Student: A phenylalanine in one of the target's loops stands out at this site, with antibody side chains gathered around it. The target is Gb from Venturia, possibly a single domain of it, and the binder is an antibody Fv.

The target sequence is: MSIQEKYDDAYKNAKNLKGGDQQDQLDFYGWAKVASGADFAEAKRPGGFDFQGKYKYGAWEKVVMAGLSKERAQEEYVKRFEELKNKHGLKA

The starting design is: VH: QVQLQQPGTELVKPGASVKLSCKASGYTFTDYFMHWVKQRPGQGLEWIGHIDPENGETNYNEKFKRMATLTVDKSSSTAYMQLSSLTSEDSAVYYCARNKPDLEELDDYWGQGTSVTVSS VL: EIQMTQTTSSLSASLGDRVTISCRASQDLEFFFNWYQQKPDGTVKLLIYYTTKLKSGVPSRFSGSGSGTDYSLTISNLEQEDIATYFCQQFYTSPYTFGGGTKLEIK

The predicted pose of the binder on its target:
């Protein structure tokens, strides 16, 4: 399978993971933004009261500042998905 | 040392207004949001709203929007909540609480609360 | 608005016990979830923020867990000072609602 096909499968099934913590969720968010080709220069900065937005914006920014390409972000997403699937399993 | 000083009690007549104070010390007042929380006797906590002391921007729980008004006085490092058109349902303890959301740590601190009694 | 439910309103335990307090949200909170302690004198303190993060100065016998709609606070090795009411709160979206509280008593 191509990396794009592996990523699409992982992305579709990530909601079915039986485990993972808040850092895993933020990491998936950041990688998915870059993996989808979203442009961080167009990202809306969260308002002062938008706590969810602050965490998500920071997660996306982290991946962008690390310089990950689209393909590298896809690879990181798939790697973490497989780790969590092996550790915790998937729902039916 | 962080302190949020609130008056202990307020006695108010039905239909009147009260302005509750929350005097901050021991930190930079404008760096933290100020929240207000209601607790009726023997009941849970209700979030009323918050204010950014830097610019005066507010965000209210819709339930309280027509009766509560949040303001600040930067020069005295004091936050205020005005409650209007009070009824017996508004008898409660009202807390102020500062916070500052951060990716690494939520820095939260609560005042001791003001007990408001609406006596009909 | 998001409803926060603590079905256990009070709970008794012995010193040294391990207790777990549960809270359920009406929708997925994506870990935007806190625990607060209210002492009998009315003093309120944050214990746990963002589901699992321990506030500075809070004893390590307190821990948080959960995801989605289901969250828990665990107190290991219960101490007398842990007599309090415990409230959950969501920080997913305004209004930032609280649970009804769970009062913990020591036998």
């Amino acid at each position: 399978m191509s990396i794009q096909e592996k990523y699409d499968d992982a992305y579709k099934n990530a909601k079915n993971l039986k485990g993972g913590d808040q850092q895993d969720q933020l990491d998936f968010y950041g990688w998915a933004k870059v993996a989808s080709g979203a442009d961080f220069a167009e990202a809306k900065r969260p308002g002062g009261f938008d706590f969810q937005g602050k965490y998500k914006y920071g997660a996306w920014e982290k991946v962008v500042m690390a310089g990950l390409s689209k393909e590298r972000a896809q690879e990181e997403y798939v790697k973490r998905f497989e780790e969590l699937k092996n550790k915790h399993g998937l729902k039916a | 040392q962080v302190q949020l000083q609130q008056p202990g009690t307020e006695l108010v007549k039905p239909g009147a207004s009260v302005k509750l104070s929350c005097k901050a010390s021991g930190y930079t007042f404008t760096d933290y949001f100020m929240h207000w929380v209601k607790q009726r006797p023997g009941q849970g906590l209700e979030w009323i709203g918050h204010i950014d002391p830097e610019n005066g921007e507010t965000n209210y729980n819709e339930k309280f929007k027509r009766m509560a008004t949040l303001t600040v006085d930067k020069s005295s490092s004091t936050a205020y909540m005005q409650l209007s058109s009070l009824t017996s349902e508004d008898s409660a303890v009202y807390y102020c609480a500062r916070n500052k959301p951060d990716l690494e740590e939520l820095d939260d601190y609560w005042g001791q609360g003001t007990s408001v009694t609406v006596s009909s | 608005e998001i409803q926060m439910t603590q079905t256990t309103s009070s709970l008794s335990a012995s010193l040294g016990d391990r207790v777990t307090i549960s809270c359920r949200a009406s929708q997925d909170l994506e870990f935007f979830f806190n625990w607060y302690q209210q002492k009998p004198d009315g003093t309120v303190k944050l214990l746990i923020y963002y589901t699992t993060k321990l506030k500075s100065g809070v004893p390590s016998r307190f821990s948080g867990s959960g995801s989605g709609t289901d969250y828990s606070l665990t107190i290991s090795n219960l101490e007398q000072e842990d007599i309090a009411t415990y409230f959950c709160q969501q920080f997913y979206t305004s209004p930032y609602t609280f649970g009804g509280g769970t009062k913990l008593e020591i036998k």

How does the antibody meet that ring?

Tutor: That is target Phe49, numbering sequentially along each chain rather than by an antibody scheme. I label binder residues heavy or light; all others are the target's. Heavy Phe33, His50, Asp52, Glu57 and Asn59 surround Phe49. Both chains reach Phe51 and Tyr55 on the adjoining helix, and the light chain also covers Gln22, Gln25 and Gln52. All structures and effects here are computed predictions, unconfirmed by experiment.

Student: With the start as our working design, does combining light F31L, Y92F and Y96T sacrifice binding strength?

Tutor: Yes, a great deal of predicted strength. In the working design, light Phe31 rests against Asp21, Gln22 and Gln25, light Tyr92 forms a backbone hydrogen bond to Gln52, and light Tyr96 bonds to the Phe49 backbone and touches Phe51. Threonine may be too short for that last role, but the variant has no reliable pose to check.

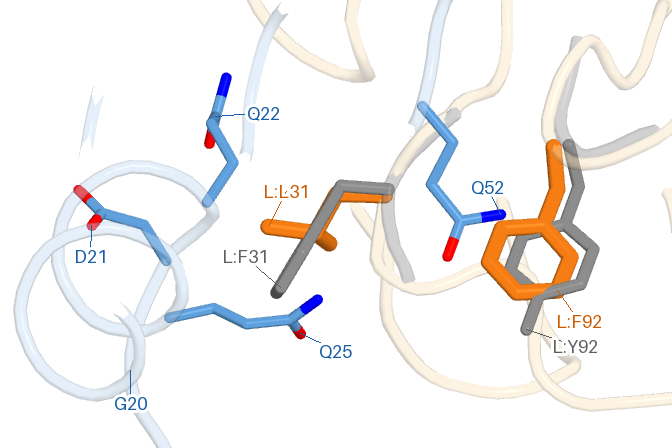
Light F31L and Y92F laid onto the earlier pose, with old side chains gray, new ones orange, and target residues including Gln22, Gln25 and Gln52 blue. These views use one predicted model apiece and draw its polar contacts as dashes; the text goes by what most predictions agree on, which may be fewer bonds.

Student: Does heavy F33Y with light F32W and T52S bring stronger binding?

Tutor: No, predicted binding weakens. Heavy Phe33 originally touches Gly48, Phe49 and Phe51, light Phe32 meets Gln52 and Tyr55, and light Thr52 hydrogen-bonds to Gln22. Tryptophan might crowd the helix, though the new contacts are uncertain.

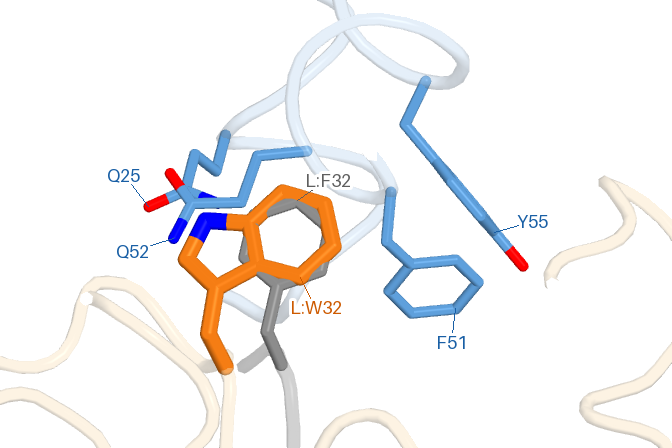
Light F32W with target Gln25, Phe51, Gln52 and Tyr55.

Student: True or false: heavy F33Y with light F31Q changes binding very little.

Tutor: False; modelled binding deteriorates sharply. One mutation adds a hydroxyl beside the Phe49 loop, and the other replaces the ring against Gln22 and Gln25 with a flexible amide. No trustworthy pose emerges, and neither can be blamed alone.

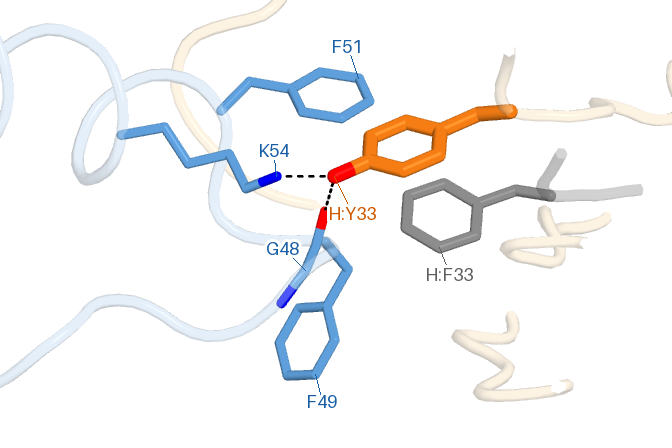
Heavy F33Y with target Gly48, Phe49, Phe51 and Lys54.

Student: Does the variant with light F31S and Y50I bind less or more avidly?

Tutor: Far less avidly, by prediction. Light Tyr50 lies against Gln22, Leu26 and Tyr55, and light Phe31 shares Gln22 with it. Serine and isoleucine may fail to replace those contacts, but their placement is unresolved.

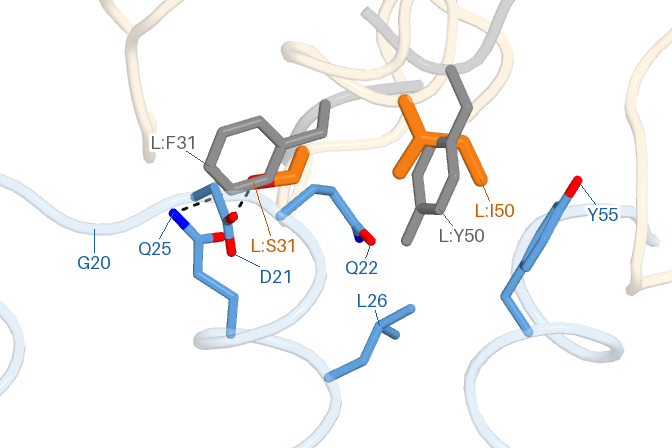
Light F31S and Y50I with target Asp21, Gln22, Gln25, Leu26 and Tyr55.

Student: What is the net effect of heavy F33V with light Y92L?

Tutor: A net loss in computed binding. The rings against the Phe49 loop and Gln52 become smaller aliphatic groups. These plausibly cover less surface, although no dependable pose confirms it.

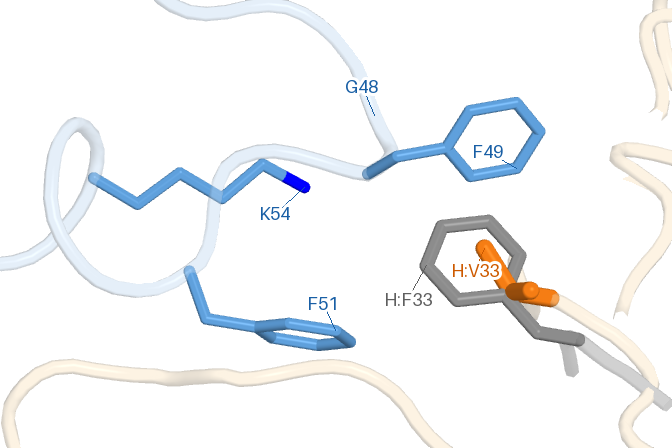
Heavy F33V with target Gly48, Phe49, Phe51 and Lys54.

Student: Rate heavy L103M with light Y92Q as a modification.

Tutor: Very harmful, most likely, given the prediction. Heavy Leu103 leans on Tyr55, as light Tyr92 does on Gln52. More flexible replacements may fit less snugly, but the variant cannot be placed reliably.

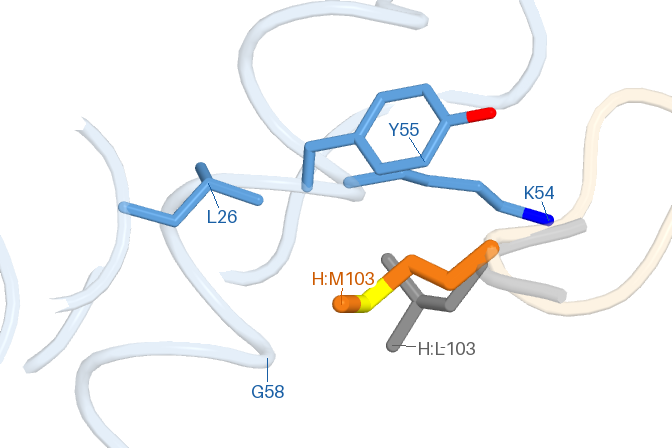
Heavy L103M with target Leu26, Lys54 and Tyr55.

Student: Does heavy P101I with light K53D sacrifice binding strength?

Tutor: No, predicted strength is about preserved. Heavy Pro101 touches Phe51; isoleucine also reaches Lys54 and Tyr55, with a backbone hydrogen bond to Lys54. Light residue 53 only grazes Gln22 with either charge. The extra contacts bring no clear gain, so the start remains the working design.

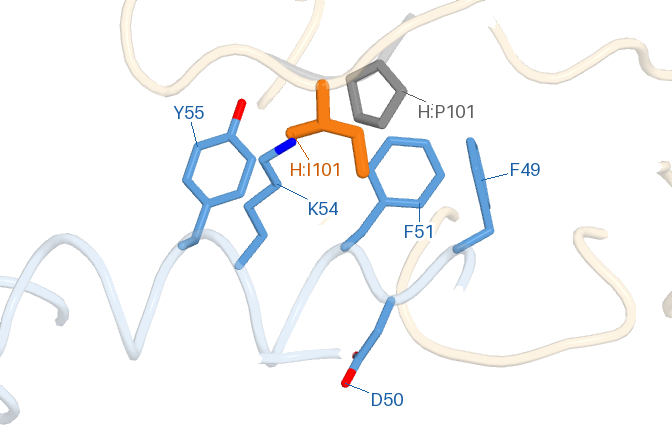
Heavy P101I with target Phe51, Lys54 and Tyr55.

Student: Do heavy F33Y and P101M bring stronger binding?

Tutor: Yes, stronger binding is predicted, and both carry forward. Heavy Tyr33 gives up Phe51 but keeps Gly48 and Phe49, adding a hydrogen bond to the Gly48 backbone that a phenylalanine side chain cannot make. Heavy Met101 extends the proline's Phe51 contact to Tyr55. Meanwhile, Phe49 trades heavy Glu57 and Asn59 for heavy His35, heavy Asn99 and light Tyr96. The loop may sit better, though the mutations' contributions cannot be separated.

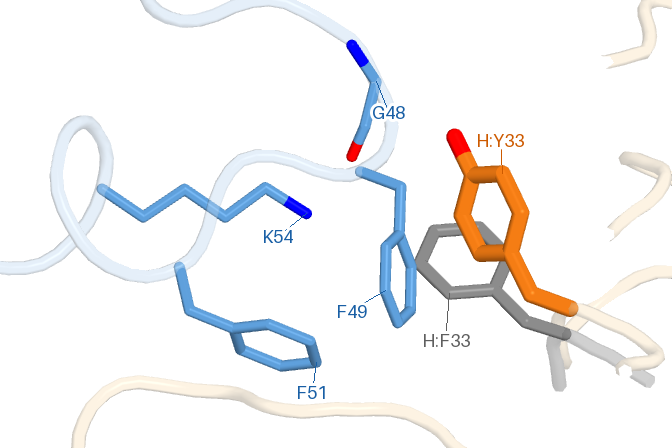
Heavy F33Y with target Gly48, Phe49, Phe51 and Lys54.

Student: True or false: heavy M101K with light F91L changes binding very little.

Tutor: False; modelled binding improves, and both join the working design. Heavy Lys101 loses methionine's packing against Phe51 and Tyr55 but makes a backbone hydrogen bond to Lys54, which needs no positive charge. Light Leu91 touches Phe51 just as phenylalanine does. These contacts do not clearly explain the gain.

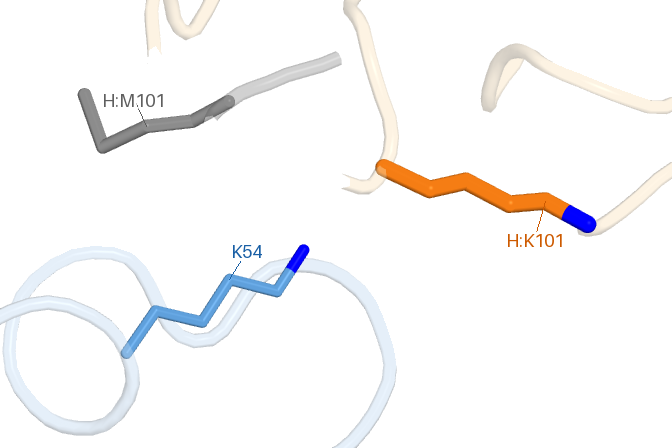
Heavy M101K with target Lys54, the old binder laid onto the new pose.

Student: With heavy L103Q, heavy L106M and light L91G, is binding less or more avid?

Tutor: Much less avid, as computed. In the working design, heavy Leu103 meets Lys54 and Tyr55, while heavy Leu106 and light Leu91 contact Phe51. The new pose is uncertain, but introducing an amide and deleting a side chain probably erodes the nonpolar cover over those rings.

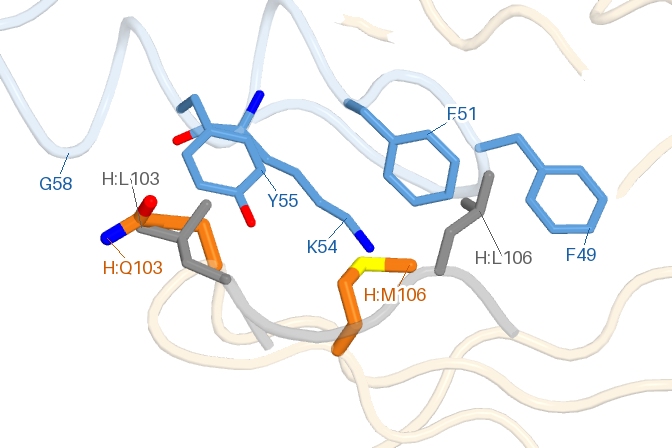
Heavy L103Q and L106M with target Phe49, Phe51, Lys54 and Tyr55.

Student: What is the net effect of heavy E104Q, heavy L106R and light Y92H?

Tutor: A large predicted loss. Heavy residue 104 has no stable contact either way, and light His92 keeps tyrosine's Gln52 contacts while adding a hydrogen bond. Heavy Arg106, however, loses leucine's contact with Phe51. A charge in that nonpolar patch is the likeliest cause.

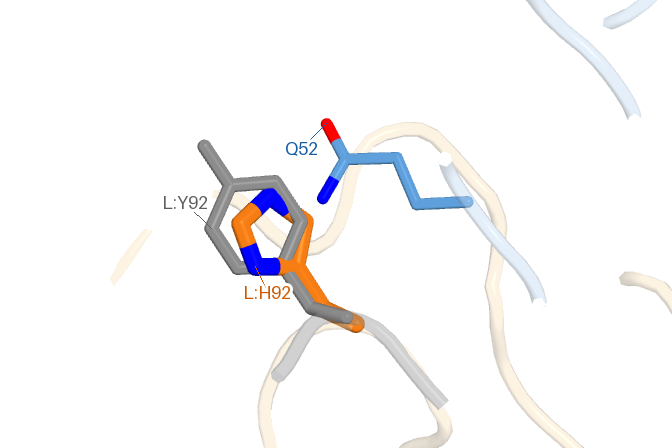
Light Y92H with target Gln52.

Student: Rate heavy H35Y, H50W and N99Q together.

Tutor: Beneficial, the prediction suggests, and all three enter the working design. Each position touches Phe49 before and after, and heavy Trp50 also reaches Gly48, while heavy Tyr33 lets go of Phe49. The larger side chains may form a closer-fitting pocket around the ring.

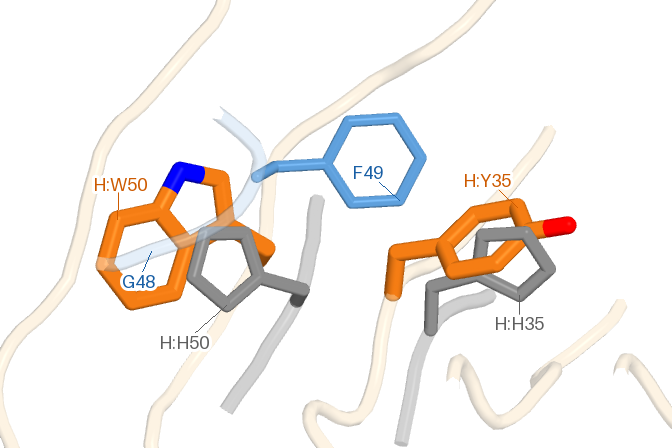
Heavy H50W and H35Y with target Gly48 and Phe49.

Student: Does heavy Y33F with light F32V sacrifice binding strength?

Tutor: Yes, expected strength falls steeply. Without its hydroxyl, heavy residue 33 loses hydrogen bonds to Lys54 and the Gly48 backbone, despite regaining Phe49. Light Val32 keeps Gln52 and Tyr55 but lacks the ring's contact with Phe51. Both losses could matter.

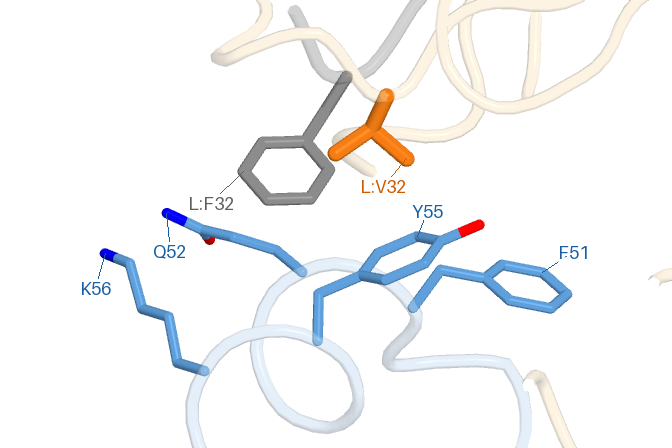
Light F32V with target Phe51, Gln52, Tyr55 and Lys56.

Student: Do light F31V and Y49E bring stronger binding?

Tutor: No, predicted binding weakens greatly. Light Val31 keeps Gln22 and Gln25 but loses Asp21, and light Glu49, in the framework, loses a faint contact with Tyr55. Farther away, heavy Tyr35 and Trp47 lose target Phe49, suggesting that the disturbance spreads across the interface.

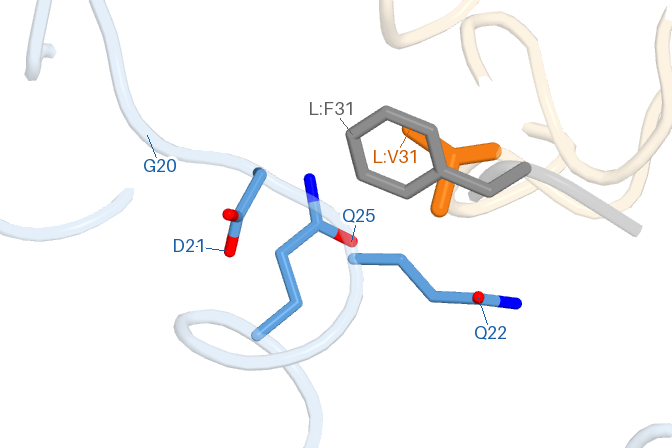
Light F31V with target Gly20, Asp21, Gln22 and Gln25.

Student: True or false: heavy Y35F with light Y49I changes binding very little.

Tutor: True, as modelled, so the working design stays. Heavy Phe35 still meets target Phe49, suggesting that the hydroxyl there is dispensable. Light Ile49 gives up only a glancing contact with Tyr55. The backbone bond from heavy Lys101 to Lys54 also goes, without evident net cost.

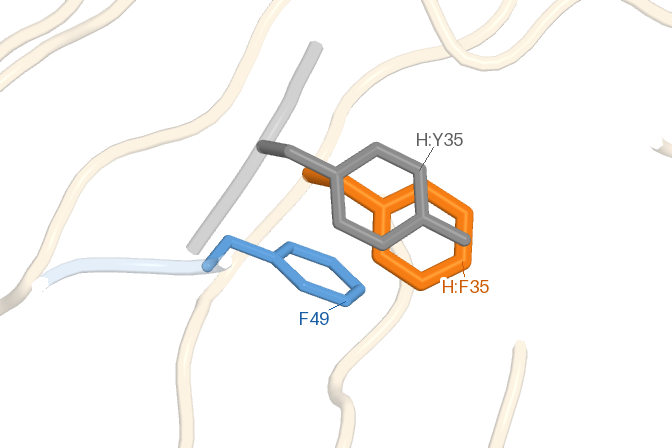
Heavy Y35F with target Phe49.

Student: Does the variant with light F31G and Y50R bind less or more avidly?

Tutor: About equally avidly in the prediction, and neither mutation is kept. Light Gly31 loses the ring's packing but makes a backbone hydrogen bond to Gln22. Light Arg50 loses Leu26 and Phe51, keeps Gln22 and Tyr55, and hydrogen-bonds to Gln22 and Gln23. On this glutamine-rich patch, polar bonds may compensate for aromatic packing.

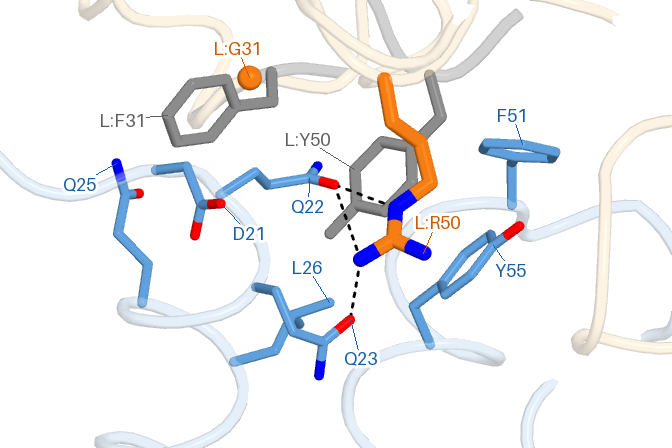
Light Y50R and F31G with target Gln22, Gln23, Leu26, Phe51 and Tyr55.

Student: What is the net effect of light F32V and Y49R?

Tutor: A net loss in predicted binding. Light Val32 again misses Phe51, and heavy Leu103 loses Phe51 and Lys54. Light Arg49, like the tyrosine, only brushes Tyr55. A new salt bridge from heavy Glu104 to Arg45 apparently cannot offset the thinner packing.

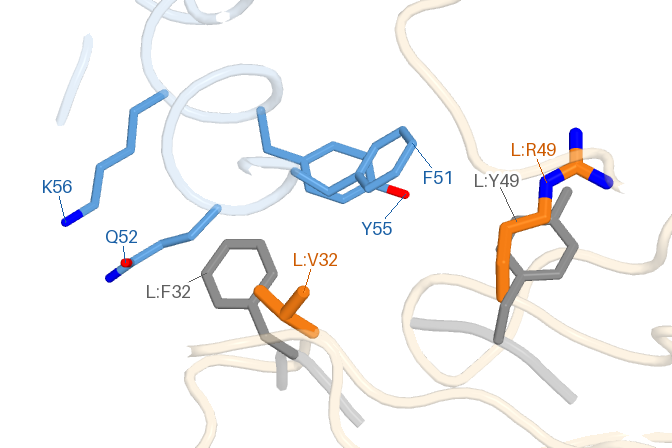
Light F32V and Y49R with target Phe51, Gln52, Tyr55 and Lys56.

Student: Which design comes out best overall?

Tutor: The one carrying heavy F33Y, H35Y, H50W, N99Q and P101K, plus light F91L. Its predicted binding is far better than the start's, with moderate confidence in the interface.

Its sequence is: VH: QVQLQQPGTELVKPGASVKLSCKASGYTFTDYYMYWVKQRPGQGLEWIGWIDPENGETNYNEKFKRMATLTVDKSSSTAYMQLSSLTSEDSAVYYCARQKKDLEELDDYWGQGTSVTVSS VL: EIQMTQTTSSLSASLGDRVTISCRASQDLEFFFNWYQQKPDGTVKLLIYYTTKLKSGVPSRFSGSGSGTDYSLTISNLEQEDIATYFCQQLYTSPYTFGGGTKLEIK

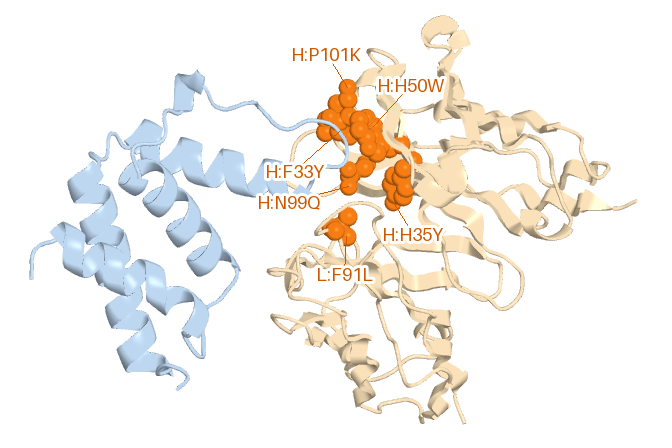
The whole final complex, with the target pale blue, the binder pale orange and side chains that differ from the start as orange spheres.

Student: What does this target want from a binder?

Tutor: The mutations come in groups, so individual preferences are inferences. The predictions favor a largely aromatic pocket for target Phe49, built from heavy Tyr35, Trp47, Trp50 and Gln99, with phenylalanine apparently acceptable at heavy 35. They also favor tyrosines at heavy 33 and light 96, which hydrogen-bond to the loop's backbone.

Around Phe51 and Tyr55, they favor nonpolar cover from heavy Leu103 and Leu106 and light Phe32 and Leu91, with light Tyr92 against Gln52. Heavy 101 accepts varied side chains. Near Gln22, the rings of light Phe31 and Tyr50 serve, as does a hydrogen-bonding glycine and arginine pair, although every other variant at light 31 fares much worse.

The predictions argue against making those leucines polar or charged, shrinking light Phe32, or removing the heavy Tyr33 hydroxyl. An added hydrogen bond or salt bridge is not expected to guarantee a gain, especially when packing against Phe51 is lost.